The target is a type II toxin-antitoxin system HigB family toxin from Truepera.

Target sequence: MNVVAPRTLRAFWEKHPHAETPLRDWLKLMQGSSFTNFSKLREVFPSADYVAAQELSIFNIGGNKYRLVTFIRYTSQTVFIKRVMTHAEYTRWNAQRRP

Starting nanobody, numbered sequentially along the chain: DVQLVESGGGLVQAGGSLRVSCAASGRTISDLIVGWFRQAPGKEREFVAAINGRSGSTYYADSVKGRFTISRDSAKNTVYLQMNSLKPEDTAVYYCAADDNLDTDVDSIAVLYDYWGQGTQVTVSS

Predicted complex (target, then binder):
């Protein structure tokens, strides 16, 4: 799949060096894969979550230390990186973005 | 956290000009990417323009390049969209959107913006 906005990953691991290896591993696996839907994606990423209301796919990274929030357009085989956060940051972000 | 209020919409003749404004509160626009989206009746919301508040870089949809200019006034915490050479097909509700991921190079995807205004109507008559 084509991963767009990889600069967001680099910005995060420059502040969180222990995130670099697991994020690069996720990126390599995602770029080397072709998923037709979220069910197929979950066969490779069993801990991934889908938030239907916002169309977001959320990955656990680095032994669940980090959350990677994405938008996936399956028709174009494209993954857009929205955010990468620590678990605590994700909890706060998710609570704040509710209208 | 971030509130966005659009203003300046109205009725304008084809070939005319209009400036819409997005006043932000809760955060400074220098810490935000601010974008404009529009939605005509019966159509999907589409990207118009964006400005990265940190770098000042601007981005435009092909349909508006050369006619629309996005700008900002940091003192007023406001982003502007100057719309020149307006066409009837520019008729839409114009929405301001913002996000605090300044490290993105993806500015045209609505789902990537966390904060939204309520919109301002722009109507271009022939």
């Amino acid at each position: 799949m084509n991963v767009v906005a990889p600069r967001t990953l680099r910005a995060f691991w420059e502040k969180h060096p222990h995130a670099e290896t697991p994020l690069r591993d996720w990126l390599k696996l995602m770029q080397g894969s072709s998923f037709t839907n979220f069910s197929k994606l979950r066969e490779v990423f069993p801990s991934a979550d889908y938030v239907a209301a916002q169309e977001l796919s959320i990955f656990n990274i680095g032994g669940n230390k980090y959350r990677l929030v994405t938008f996936i357009r399956y028709t174009s085989q494209t993954v857009f990186i929205k955010r990468v956060m620590t678990h605590a940051e994700y909890t706060r972000w998710n609570a704040q973005r509710r209208p | 956290d971030v509130q966005l209020v659009e203003s300046g919409g109205g009725l304008v003749q084809a070939g005319g000009s209009l400036r819409v404004s997005c006043a932000a509160s809760g955060r400074t626009i220098s810490d935000l990417i601010v974008g404009w989206f529009r939605q005509a009746p019966g159509k999907e919301r589409e990207f118009v323009a964006a400005i990265n508040g940190r770098s000042g870089s601007t981005y435009y949809a092909d349909s508006v390049k050369g006619r629309f200019t996005i700008s900002r006034d940091s003192a007023k915490n406001t982003v502007y969209l100057q719309m020149n050479s307006l066409k009837p097909e520019d008729t839409a509700v114009y929405y301001c959107a913002a996000d605090d991921n300044l490290d993105t190079d993806v500015d045209s995807i609505a789902v990537l913006y966390d904060y939204w205004g309520q919109g301002t109507q722009v109507t271009v008559s022939s």

All structures and binding effects described here are predicted by computation, not measured in a laboratory.

Q: What does D100R/N101Q/V106I/D114S do in the binder's CDR3 loop?

A: This mutant is expected to be a far weaker binder. Originally, binder Asp100 forms a salt bridge with target Arg83, and binder Asp114 with target Lys82 and Arg83. Binder Asn101 hydrogen-bonds to target Thr8, while binder Val106 rests against target Val4 and Phe80. The mutant cannot be placed reliably. Losing acids beside a basic patch is a plausible cause, though no mutation is isolated.

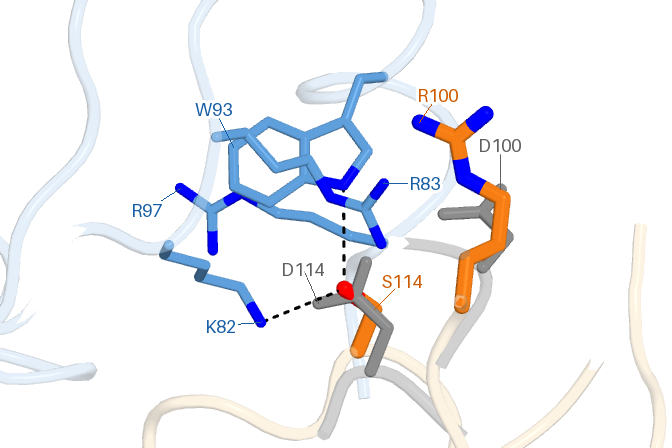
D114S and D100R, with old side chains in gray, new ones in orange, and target Lys82, Arg83, Trp93 and Arg97 in blue. In every panel, a dashed line is a polar contact in that particular model; the text goes by what most predictions agree on, which may be fewer bonds.

Q: How does Y113N fare?

A: The modelled interface deteriorates sharply. Binder Tyr113 only grazes target Lys82, yet asparagine leaves no dependable binding arrangement. So slight a contact does not explain the loss.

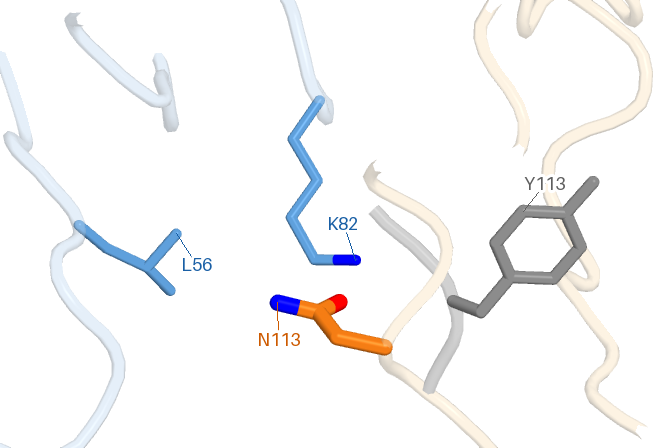
Y113N, overlaid on the earlier design's pose, with target Leu56 and Lys82.

Q: What follows from D107G?

A: The modelled interface improves, and this mutant becomes the running best. Neither aspartate nor glycine here keeps in contact with the target. Elsewhere, binder Asn101 gains a hydrogen bond to the backbone of target Ile81, while binder Asp99 loses its salt bridge to target Arg83 and some packing disappears. Glycine may let the loop bend more comfortably.

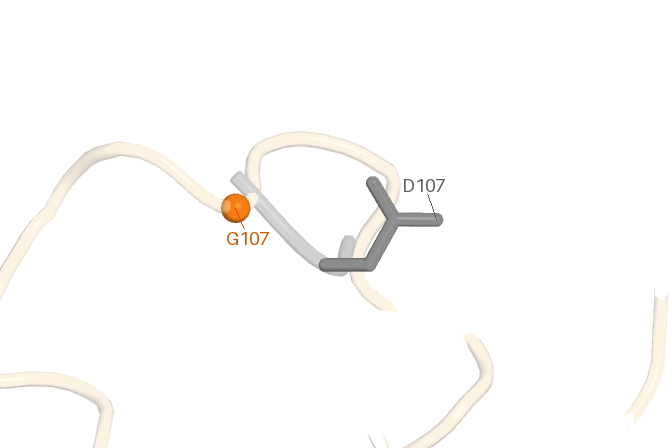
D107G, with no target residue near enough to draw.

Q: What happens with T104G/D105P/I109L/L112F?

A: Predicted binding is much weaker than for the running best. Binder Ile109 had nestled against target Phe71, Arg73 and Phe80, and binder Leu112 against target Phe80, while binder Thr104 and Asp105 made little or no contact. No convincing complex emerges, so altered packing cannot be separated from altered backbone flexibility.

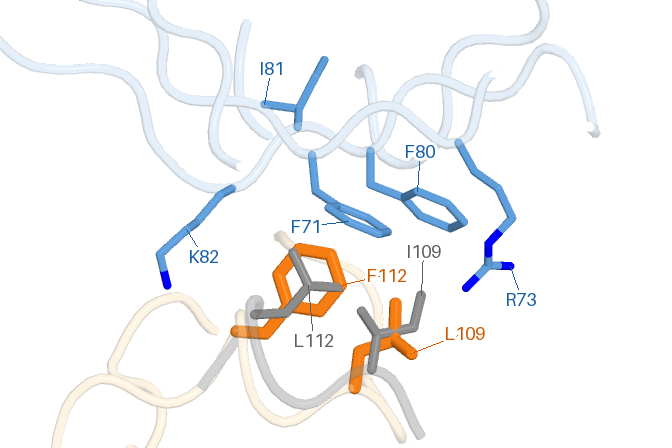
L112F and I109L beside target Phe71, Arg73, Phe80 and Lys82.

Q: How about V111P?

A: A far weaker binder is expected. Binder Val111 lies against target Leu56 and Phe71, and with proline the nanobody's position becomes uncertain. Proline restricts the backbone, which may not suit the loop in this sequence context.

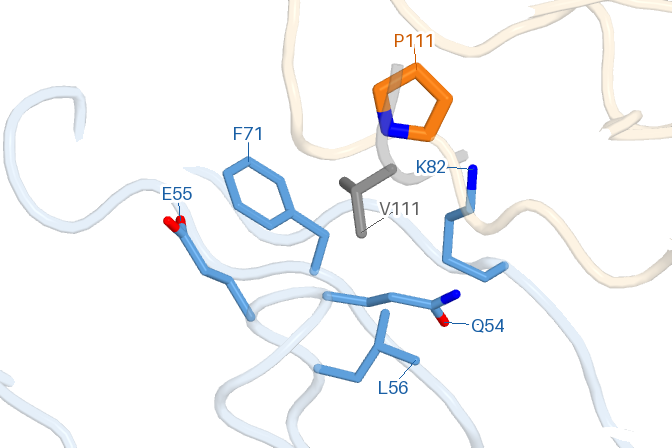
V111P near target Gln54, Leu56 and Phe71.

Q: What comes of D103R/V106I/L112R/Y113F?

A: The modelled interface deteriorates greatly. Binder Val106 and Leu112 had leaned on target Phe80, whereas binder Asp103 and Tyr113 only brushed the target. The mutant has no trustworthy placement. Its arginines may be unwelcome near target Arg7 and Lys82, but the mutations are not tested separately here.

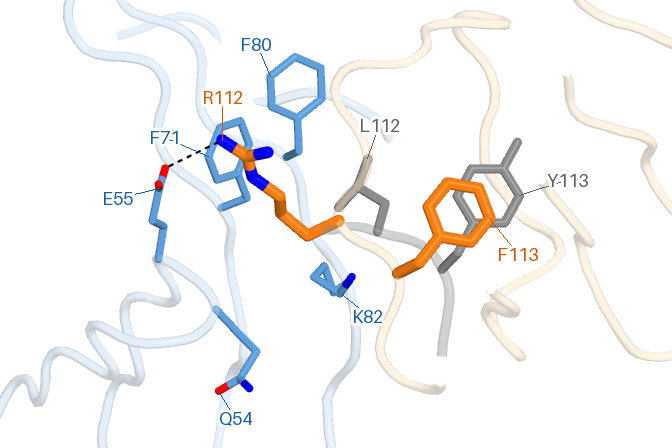
L112R and Y113F with target Gln54, Phe71, Phe80 and Lys82.

Q: What is the effect of I109H?

A: It is expected to give a weaker binder. Histidine meets target Phe71, Arg73 and Phe80 just as isoleucine does. Its more polar ring probably suits this largely aromatic surface less well.

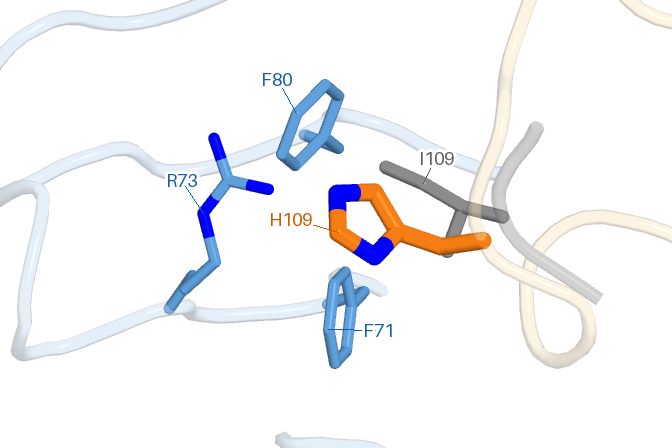
I109H with target Phe71, Arg73 and Phe80.

Q: And I109F?

A: Predicted binding is essentially unchanged, so the running best keeps Ile109. Phenylalanine covers the same target residues, and binder Asp99 regains its salt bridge to target Arg83. The site appears to accept either an aliphatic or an aromatic hydrophobic side chain.

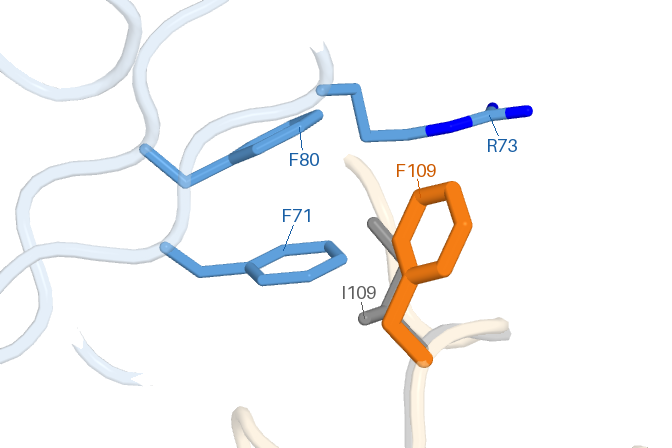
I109F with target Phe71, Arg73 and Phe80.

Q: What does Y113F do alone?

A: The modelled interface deteriorates. Either ring makes only glancing contact with target Lys82, so the contacts do not reveal why the hydroxyl matters. The loss is milder than with asparagine, suggesting that the ring also contributes.

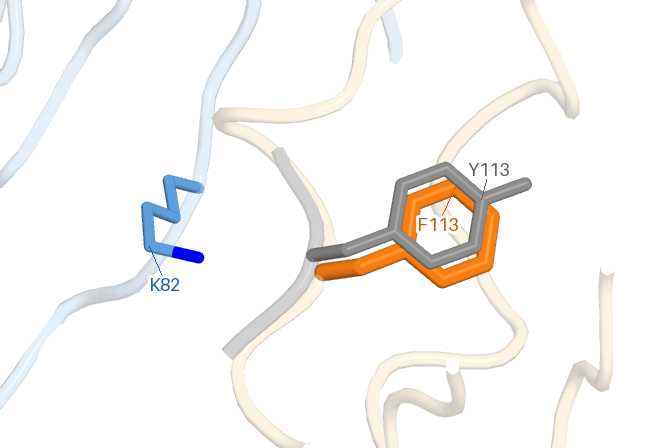
Y113F beside target Lys82.

Q: How does D114R turn out?

A: This mutant is expected to bind far more weakly. Binder Asp114 pairs with target Lys82 and Arg83, and also hydrogen-bonds to and rests against target Trp93. Arginine yields no reliable complex, probably because it puts a long, positive side chain where a short acid fits.

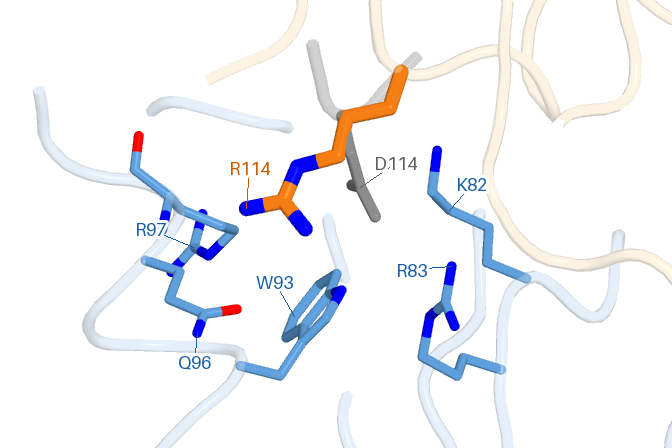
D114R among target Lys82, Arg83, Trp93, Gln96 and Arg97.

Q: What about Y113K?

A: The modelled interface deteriorates severely. Binder Tyr113 merely skims target Lys82, but with lysine in its place the nanobody has no well-defined position. Taken with the other replacements, this suggests that tyrosine helps to shape the loop.

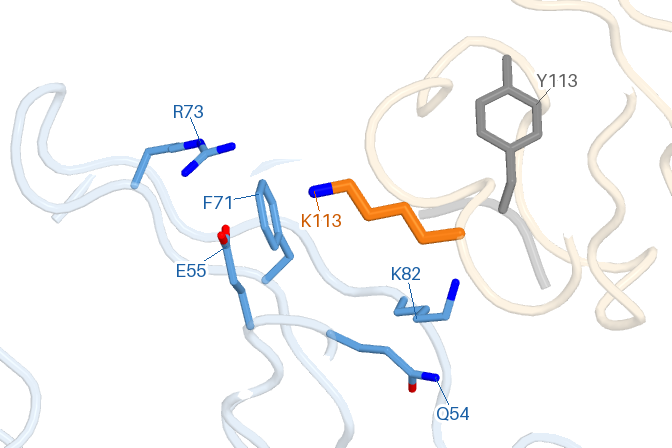
Y113K near target Gln54, Glu55, Phe71 and Lys82.

Q: What does T104G do by itself?

A: A weaker binder is expected. The light contacts of binder position 104 move from target Val4, Phe80 and Ile81 toward Arg7 and Thr8. Binder Asp105 gains a salt bridge to target Arg7, but binder Asn101 loses its hydrogen bond to target Ile81. Extra flexibility may cost more than the new contacts return.

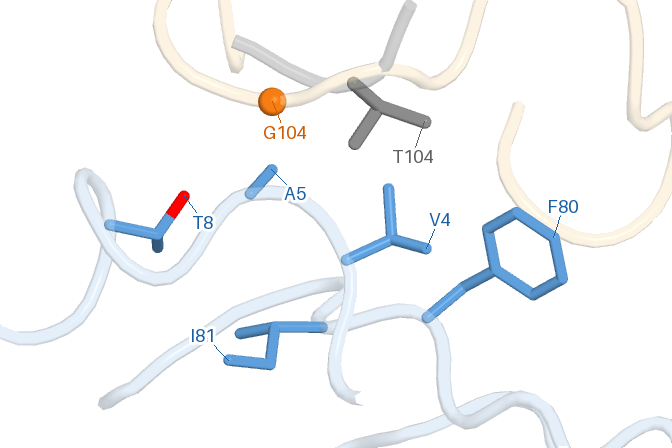
T104G with target Val4, Ala5, Thr8, Phe80 and Ile81.

Q: What results from D114V?

A: Predicted binding weakens greatly. Valine cannot supply aspartate's salt bridges to target Lys82 and Arg83 or its side-chain hydrogen bonding, and no credible arrangement is found. Removing the acid seems damaging even without reversing its charge.

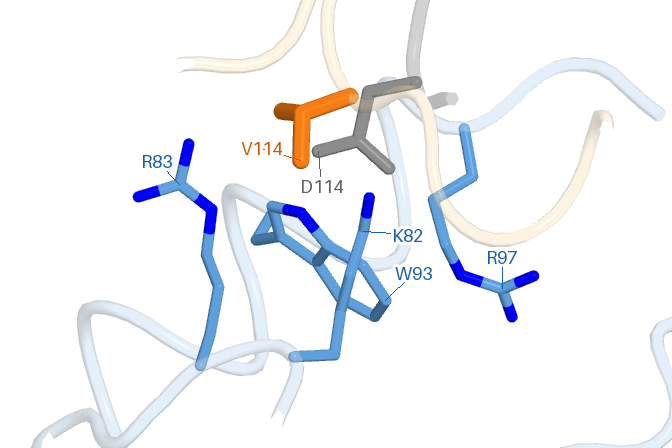
D114V among target Lys82, Arg83, Trp93 and Arg97.

Q: How does V111A fare?

A: It is expected to be a stronger binder, and V111A joins D107G in the running best. Alanine stays against target Phe71 but gives up valine's contact with target Leu56. A smaller residue may seat more easily, although the contacts alone do not explain the gain.

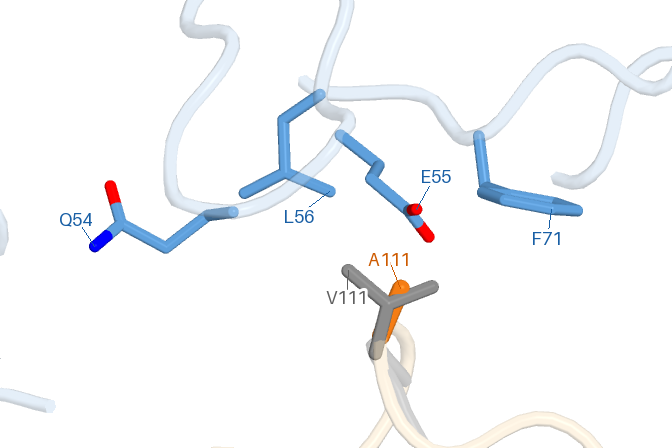
V111A with target Gln54, Glu55, Leu56 and Phe71.

Q: What happens with N52R/T104A/S108W/A111P?

A: The modelled interface improves greatly, and all four mutations enter the running best. The nanobody shifts on the target. Binder Trp108 lies against target Phe80, where serine had no lasting contact. Binder Pro111 keeps target Phe71 and adds a backbone hydrogen bond to target Gln54. Binder Ala104 just brushes target Arg7, and binder Arg52, in CDR2, makes no consistent contact, like the asparagine before it.

Elsewhere, binder Leu102 and Val106 gain packing with target Lys82 and Val4, respectively, and binder Asp105 pairs with target Arg7, while binder Asn101 loses its hydrogen bonds to the target. No single mutation can take the credit. Since V111P alone was predicted to be very harmful, proline's fit probably depends on the surrounding sequence and the shifted pose.

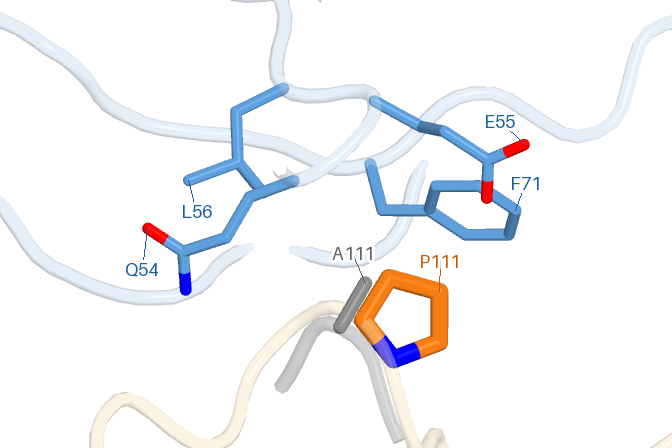
A111P with target Gln54, Glu55, Leu56 and Phe71.

Q: What follows from D99P/D105E/I109A/D114W?

A: A much weaker binder is expected. The mutations remove binder Asp99 and Asp114, the acids paired with target Lys82. They also lengthen the acid facing target Arg7 and shrink the side chain on target Phe71 and Phe80. No clear binding mode remains, and any of these changes could contribute.

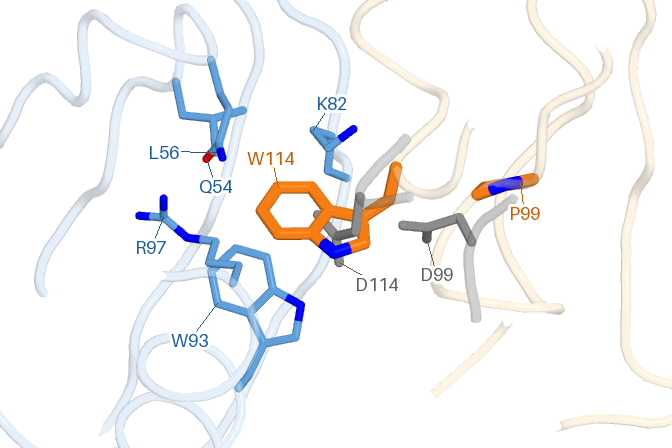
D114W and D99P near target Gln54, Lys82, Trp93 and Arg97.

Q: What is the effect of I109E?

A: The modelled interface deteriorates sharply. Glutamate still lies on target Phe71 and Phe80 and even forms a salt bridge with target Arg73, but binder Pro111 and Tyr113 lose their backbone hydrogen bonds to target Gln54. The new ion pair probably cannot repay the cost of burying a charge against aromatic rings.

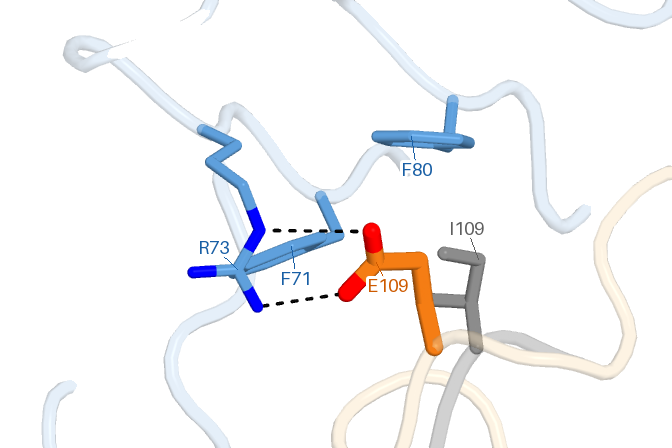
I109E with target Phe71, Arg73 and Phe80.

Q: How about D114L?

A: This mutant is expected to be a far weaker binder. Binder Asp114 now pairs with target Lys82 and hydrogen-bonds to target Gln54 and Trp93, whereas leucine only leans on target Arg97. The nearby backbone hydrogen bonds to target Gln54 also vanish, suggesting that aspartate organizes a wider polar network.

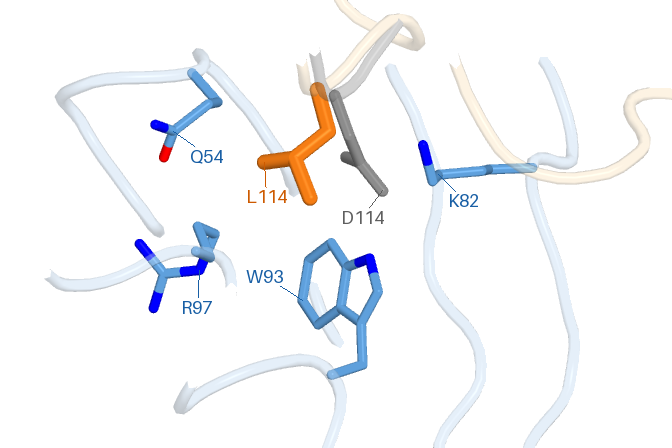
D114L among target Gln54, Lys82, Trp93 and Arg97.

Q: What does L112I do?

A: The modelled interface deteriorates greatly. Isoleucine retains leucine's packing against target Phe71 and Lys82 and its backbone hydrogen bond to that lysine, so the contacts leave the result unexplained. Branching closer to the backbone may strain the loop.

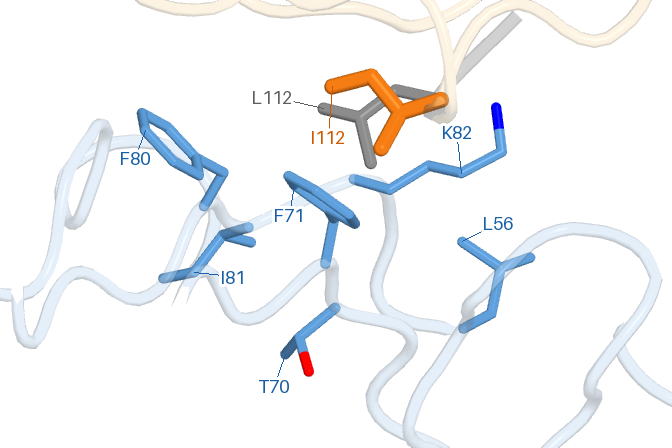
L112I with target Leu56, Phe71, Phe80 and Lys82.

The overall best design carries N52R/T104A/D107G/S108W/V111P. Its interface is modelled with confidence, and it is expected to be a far stronger binder than the starting nanobody.

Final sequence: DVQLVESGGGLVQAGGSLRVSCAASGRTISDLIVGWFRQAPGKEREFVAAIRGRSGSTYYADSVKGRFTISRDSAKNTVYLQMNSLKPEDTAVYYCAADDNLDADVGWIAPLYDYWGQGTQVTVSS

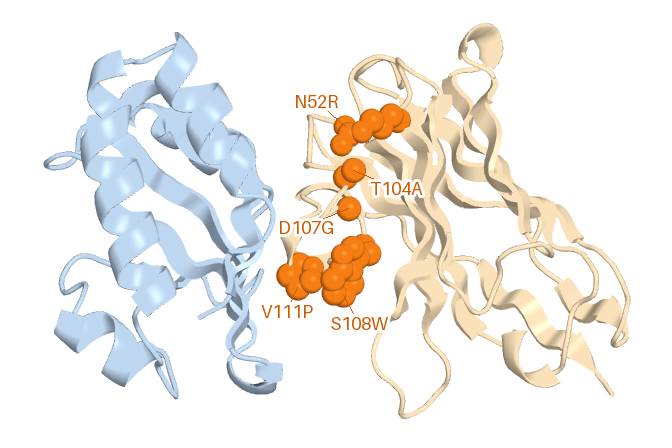
The whole final complex, with the target pale blue, the binder pale orange, and side chains that differ from the start as orange spheres.

For this target, the predictions favor a CDR3 that combines hydrophobic packing with well-placed acids. Binder Val106, Trp108, Ile109, Pro111 and Leu112 cover the strand surface around target Phe71 and Phe80. Binder position 109 accepts isoleucine or phenylalanine, while position 112 prefers leucine even over its isomer.

Among the acids, binder Asp114 has the clearest support, engaging target Lys82, Gln54 and Trp93. Binder Asp99 and Asp100 pair with target Lys82 and Arg83, respectively, and binder Asp103 and Asp105 with target Arg7. The predictions also favor binder Gly107 and Tyr113, possibly for loop shape. At binder position 111, alanine outperforms valine, and proline is favored only alongside other mutations.

The predictions argue against replacing binder Asp114 or Tyr113, putting a polar or charged side chain at position 109, or placing glycine at position 104. They also caution against judging a mutation by a new salt bridge alone, since the modelled interface can gain one and still deteriorate.